# Fitting a nanobody to a helical patch of grease and charge

A protein surface that mixes greasy and charged side chains poses an awkward problem. Covering the hydrophobic groups is favorable, but it can also strip water from neighboring charges, which then need new partners. The site in this run, a mostly helical patch on a DUF6884 domain-containing protein from Thermoactinomyces, had just that mixture.

Target sequence: MKIAFVSCSKMKREIRCPACEMFTSALFRKAFSYCKDHYDQVYILSAHYGLLHEKQMIAPFDRAMRQLSASQRRDWAVRVHIQLLDQLRKQSIAWEEIELVAFYAGEDYRTFLIELFPETIPVVVPLAGLPIGKQLRFFKEQGY

Starting nanobody (VHH): EVQLVESGGGLVQAGGSLRLSCVASGITSSLNAMAWYRQPPGNERDWVATIFFEETFYADSVKGRFTVSRDNAKNTLYLQMNSLEPEDTATYYCWDLMENIWGQGTLVTVSS

Predicted structure:
């Protein structure tokens, strides 16, 4: 089983809606659509909500990872890790069934969260180091 | 609404042991996803341990010395601290990760 994480965007709808519909930036929309086709499960990372399932109904909130201290980002990562474990438990999925975890998310979202995964699970950041324009081009060249 | 109250802190000599308790009230939680944090004097809060159902996780600095557990009948989370060192001196907090609720803290002082 392959799992992907996609960070949310600042651009949002103004009404309560499913998480996958809340974030409106081109980068988010392309990354989410790409991950839906290439991974078995896709989760959205939110500074406010932590881990979001794509269909989870949420209200718009304005909080960014850059507003959090390093200590607050570590706390956030612990909560996200537990939210993921709860999602896997509900589906009766063991850690051993996870082949790969991929991050389509900036360092603010991923740095402390990666540390919480067992060393036996490969973690990849496929677009690491690419500026936003090159990330958008990658998705466009893949048909997104 | 869940409230968390920590207790069991105090002064202990290096090499000693303490057991901290975190009692939950206003029961809607099963204590299934709980964490211990600590804040050393003048420093930021550090993660110590997490319990998730039957799984436990520990910071490297406390592995092998600290054990997190719970007693569901008493709605109490425990932190057993052994082989205490002066750097373990901190205010210890419990955190309900699902409800995002923190306790008030209990002070542990480890003298050399």

All structures and outcomes here were model predictions, and experiments might tell a different story. Residues are numbered sequentially along each chain, not by an antibody scheme.

A script made each candidate by changing the best design so far, called the reference. The first reference was the starting nanobody, which could not be placed on the target with confidence.

## 1. W95→F and L97→T

Together, W95→F and L97→T made predicted binding weaker. Both shrank side chains in the binder's CDR3, the third of its three recognition loops. Neither design had a reliable pose, so contacts could not explain the loss, and the starting design stayed the reference.

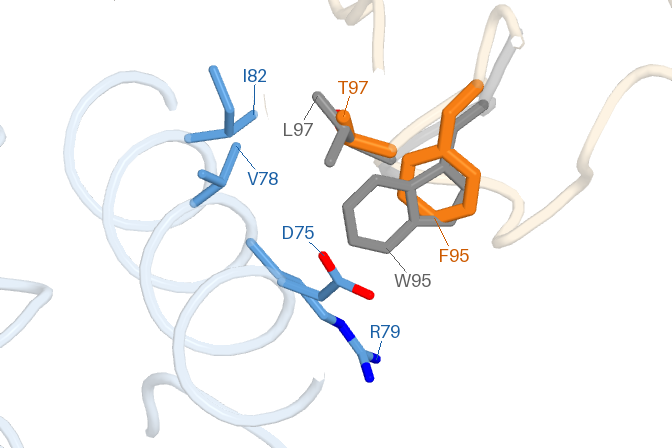
Binder changes W95→F and L97→T near target V78, R79 and I82, with old side chains gray, new ones orange and target residues blue. These views use one predicted model apiece and draw its polar contacts as dashes; the description keeps to bonds found in a majority of the models.

## 2. F52→P

Our calculations indicated that F52→P disfavored complex formation. Proline removed an aromatic ring from CDR2 and restricted the backbone. Either might have mattered, but the pose remained uncertain. The change was dropped.

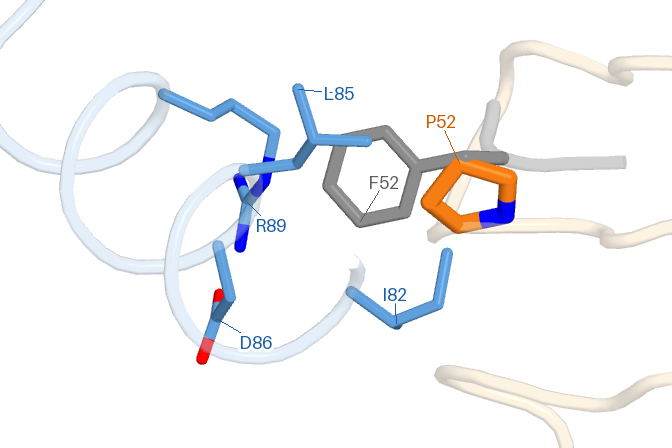
Binder change F52→P with target I82, L85, D86 and R89.

## 3. F53→R

Per the run, F53→R appeared to compromise predicted binding. The next CDR2 position traded its ring for a flexible, positively charged chain. No trustworthy interface emerged to explain the result, and the reference stood.

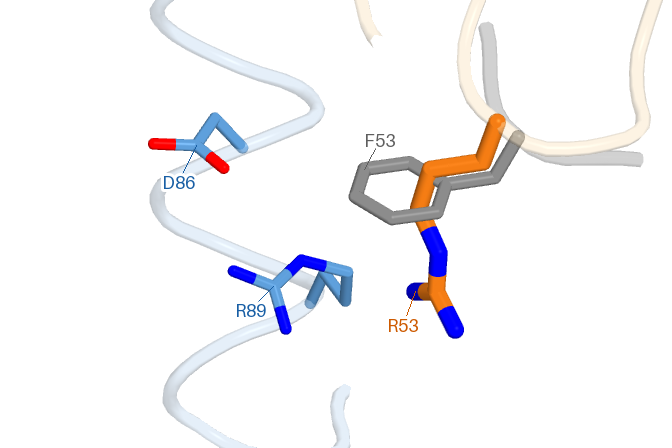
Binder change F53→R beside target D86 and R89.

## 4. F52→A and F57→L

F52→A and F57→L were assessed together, and the computed verdict was a loss. Two CDR2 rings gave way to smaller aliphatic groups, possibly removing useful surface. The pose was still unresolved, neither change could be singled out, and both were discarded.

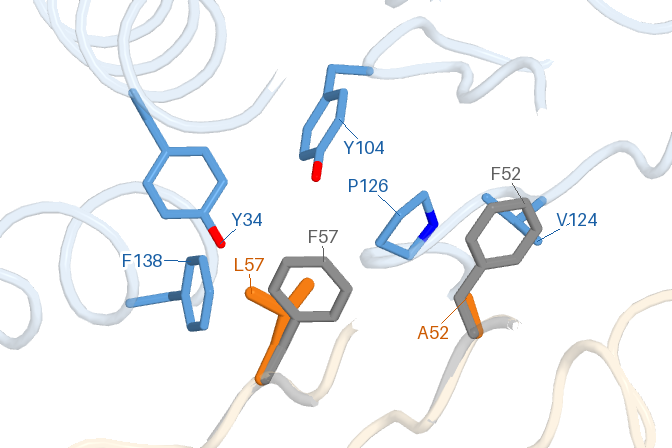
Binder changes F52→A and F57→L near target Y34, Y104 and F138, with the old binder laid onto the new pose.

## 5. F52→L

F52→L gave a worse predicted binder and was not kept. Leucine preserved the greasy character of this CDR2 position, hinting that hydrophobicity alone could not replace the ring. There were no dependable contacts to check that against.

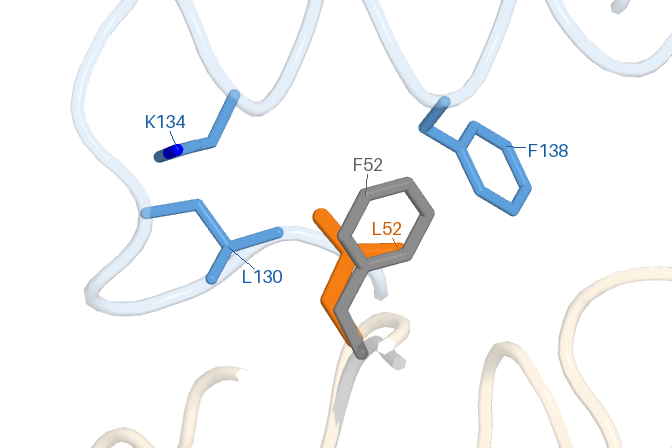
Binder change F52→L near target L130, K134 and F138, with the old binder laid onto the new pose.

## 6. A33→G and F53→H

The pair A33→G and F53→H made predicted binding stronger, and the nanobody now took a well-defined pose. In CDR2, binder H53 lay against target R89 and hydrogen-bonded to it, something a phenylalanine side chain has no polar atoms to do. In CDR1, binder G33 only grazed target I82.

Histidine may have supplied a polar partner while glycine made room for the helix, but their contributions were not separated. This candidate became the reference.

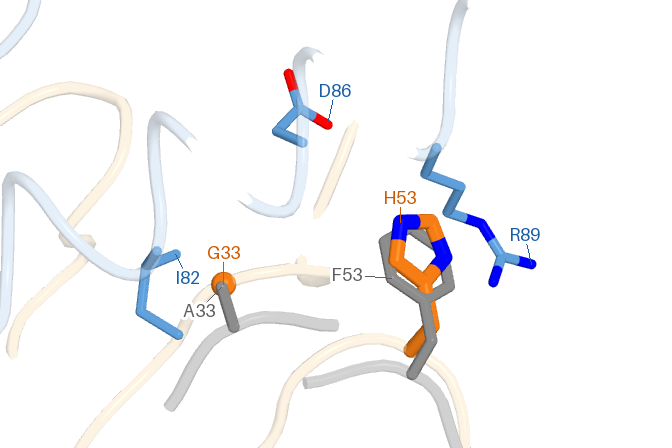
Binder changes A33→G and F53→H with target I82, D86 and R89.

## 7. F52→W and N100→F

Our calculations indicated that F52→W with N100→F strongly disfavored complex formation. In the reference, binder F52 nestled against target I82, L85, D86 and R89, while N100 in CDR3 rested on target R79. With both enlarged, the pose became unreliable. Crowding was a plausible cause, though either position could have been responsible, and neither change was kept.

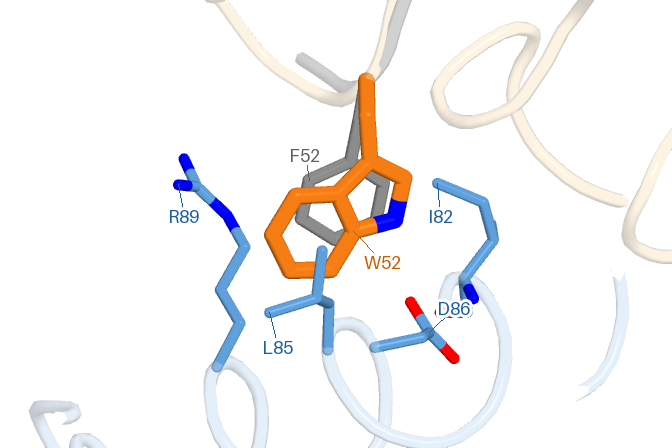
Binder change F52→W among target I82, L85, D86 and R89, with the variant laid onto the earlier pose.

## 8. E55→Y

In the model, E55→Y appeared roughly neutral. Binder E55, in CDR2, had made no consistent contact. The tyrosine leaned on target W95 and E96, hydrogen-bonding to E96 and to the backbone of W95.

Meanwhile, target R79 lost its hydrogen bond to the binder's L97 backbone and its contact with binder N100. Gains in one loop may have been offset in another. The reference did not change.

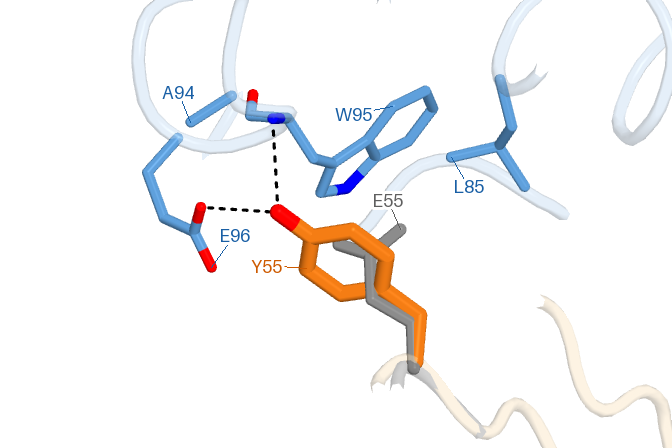
Binder change E55→Y near target L85, W95 and E96, with the old binder laid onto the new pose.

## 9. F52→Y and E55→Y

For F52→Y combined with E55→Y, the computed verdict was a large gain. Binder Y52 kept the phenylalanine's contacts with target I82, L85, D86 and R89 and added a hydrogen bond to D86. Binder Y55, replacing the unengaged glutamate, covered target L85 and W95 and hydrogen-bonded to E96 and the W95 backbone. Elsewhere, the binder's own W95 met target V78, while binder M98 left target D86 and the binder's L97 backbone lost its bond to target R79.

Since E55→Y alone had been neutral, the gain pointed to F52→Y, by itself or in cooperation with Y55. Tyrosine likely suited this spot by offering a ring to the hydrophobic side chains and a hydroxyl to the carboxylate. Both changes entered the reference.

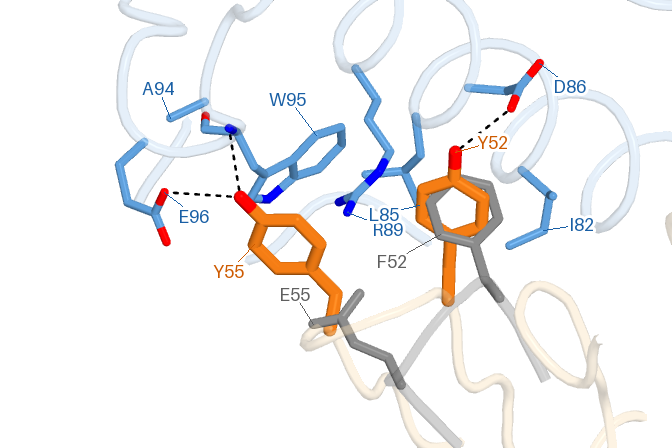
Binder changes F52→Y and E55→Y with target I82, L85, D86, R89, W95 and E96.

## 10. Y55→R and F57→L

Y55→R with F57→L gave a far worse predicted binder. Binder Y55 had provided packing and hydrogen bonds around target W95, and binder F57 had pressed against target H81, L85 and W95. Without these rings, no credible pose remained. Their flat faces may have been important for covering this patch, but the loss could not be divided between them. The reference kept both.

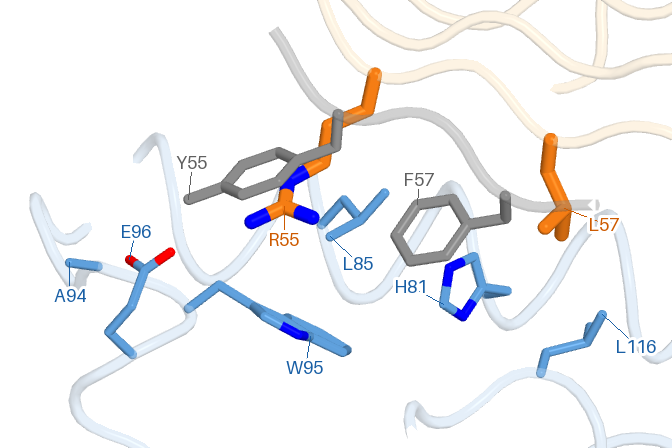
Binder changes Y55→R and F57→L near target H81, L85, W95 and E96.

## 11. L97→T

L97→T made predicted binding stronger. The CDR3 leucine had touched target V78, R79 and I82, whereas threonine touched only I82. Binder E44 also lost contact with target S71.

These contacts did not explain the gain, though a smaller, more polar residue may have sat more comfortably beside the helix. The same change had been part of the loss in candidate 1, but with W95→F and in a different background. This time it was carried forward.

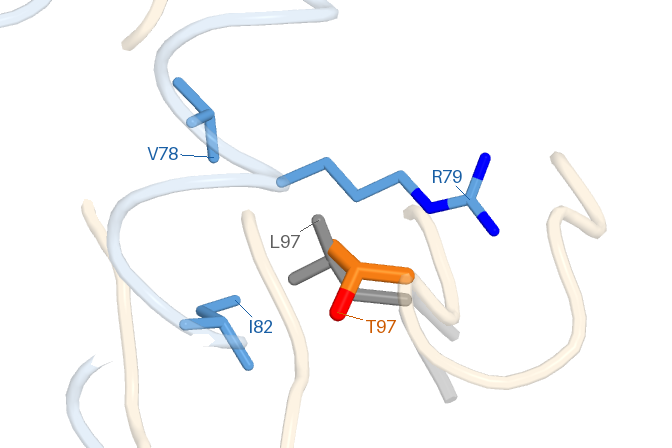
Binder change L97→T beside target V78, R79 and I82.

## 12. G33→L

Our calculations indicated that G33→L strongly disfavored complex formation. Binder G33 had just brushed target I82, and with leucine there the nanobody could no longer be placed reliably. That light contact probably marked a close approach with little room for a side chain. Glycine stayed.

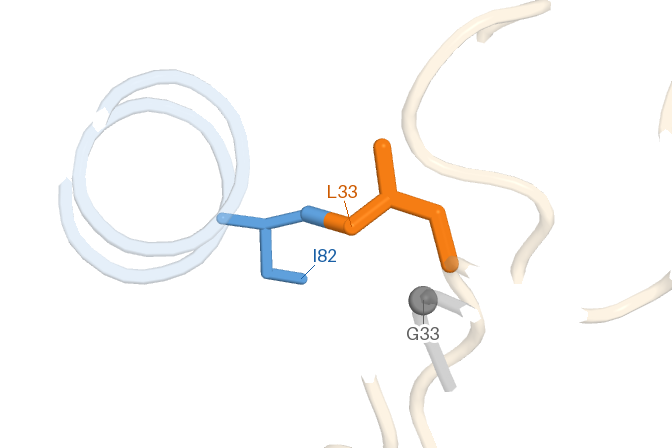
Binder change G33→L next to target I82.

## 13. Y52→N

Per the run, Y52→N appeared to weaken predicted binding. Asparagine still hydrogen-bonded to target D86 and touched L85, but lost the tyrosine's packing against I82, D86 and R89. This suggested that the ring mattered as well as the hydrogen bond, and the reference retained Y52.

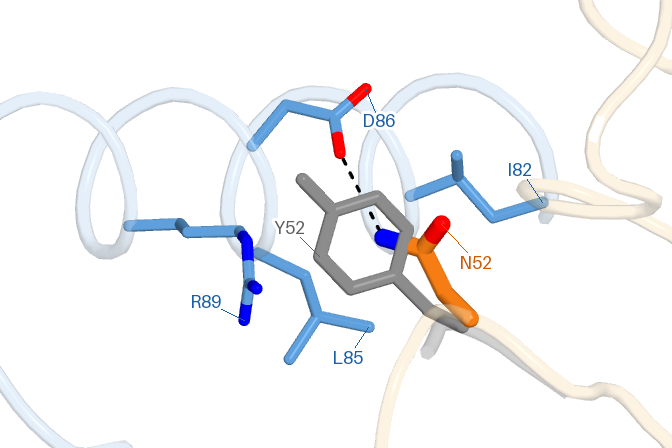
Binder change Y52→N among target I82, L85, D86 and R89.

## 14. F57→L

F57→L was assessed alone, and the computed verdict was a large loss. Phenylalanine had contacted target H81, L85 and W95, while leucine reached only target L116. Binder Y55 also lost its hydrogen bonds to target E96 and the W95 backbone. The F57 ring therefore seemed both to cover the target and to help position its neighbor. The change was rejected.

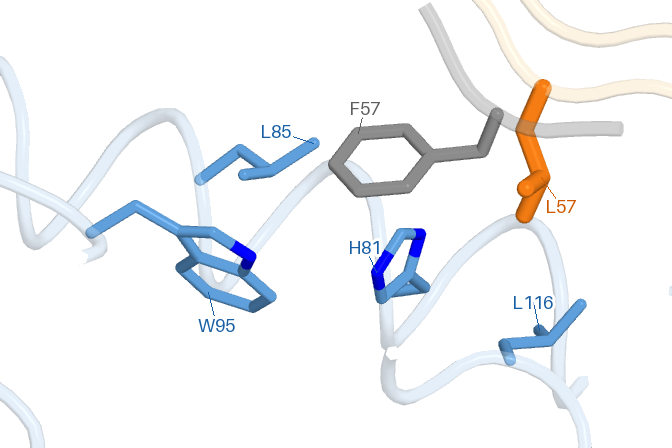
Binder change F57→L with target H81, L85, W95 and L116.

## 15. Y52→I and Y55→H

Y52→I with Y55→H gave a far worse predicted binder, whose pose was uncertain. The two tyrosines had spanned the target from I82 to W95, bonding to D86 and E96. Isoleucine offered neither ring nor hydroxyl, and histidine had a shorter reach. Either could have contributed, and neither was kept.

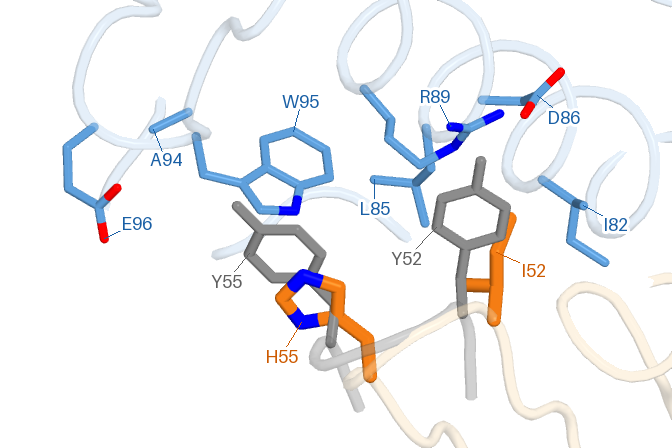
Binder changes Y52→I and Y55→H with target I82, L85, D86, R89, W95 and E96.

## What this target wants from a binder

The best design was candidate 11, carrying A33→G, F52→Y, F53→H, E55→Y and L97→T. It was predicted to bind far better than the start, with a confidently modelled interface.

Final sequence: EVQLVESGGGLVQAGGSLRLSCVASGITSSLNGMAWYRQPPGNERDWVATIYHEYTFYADSVKGRFTVSRDNAKNTLYLQMNSLEPEDTATYYCWDTMENIWGQGTLVTVSS

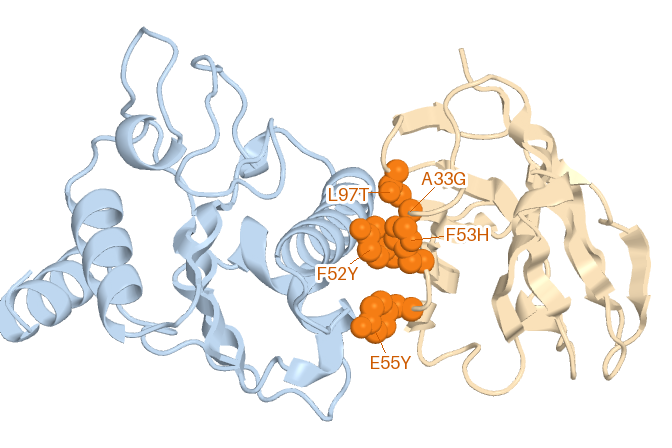
The final complex, with the target pale blue, the binder pale orange and side chains that differ from the start as orange spheres.

The predictions favored an aromatic CDR2 with polar edges. Binder position 52 did best as tyrosine, covering target I82 and L85 while bonding to D86. Position 57 favored phenylalanine against target H81, L85 and W95. Binder Y55 extended the interface to target W95 and E96, although it brought no gain alone. Target R89 found a hydrogen-bond partner in binder H53 and a salt bridge in binder E54.

Small residues were favored near target I82, with glycine at binder position 33 and threonine at 97, alongside the unchanged T50. Other original residues completed the modelled interface, though none was tested alone. Binder Y37, R45, W95 and W102 surrounded target D75, with Y37 giving a hydrogen bond and R45 a salt bridge, while binder W47 covered target V78 and L116.

The predictions argued against bulk at binder position 33, against removing the ring at 52 or 57, and against assuming that more contacts meant stronger binding. They favored rings over the target's greasy side chains, polar partners for its charges, and room for the helix to come close.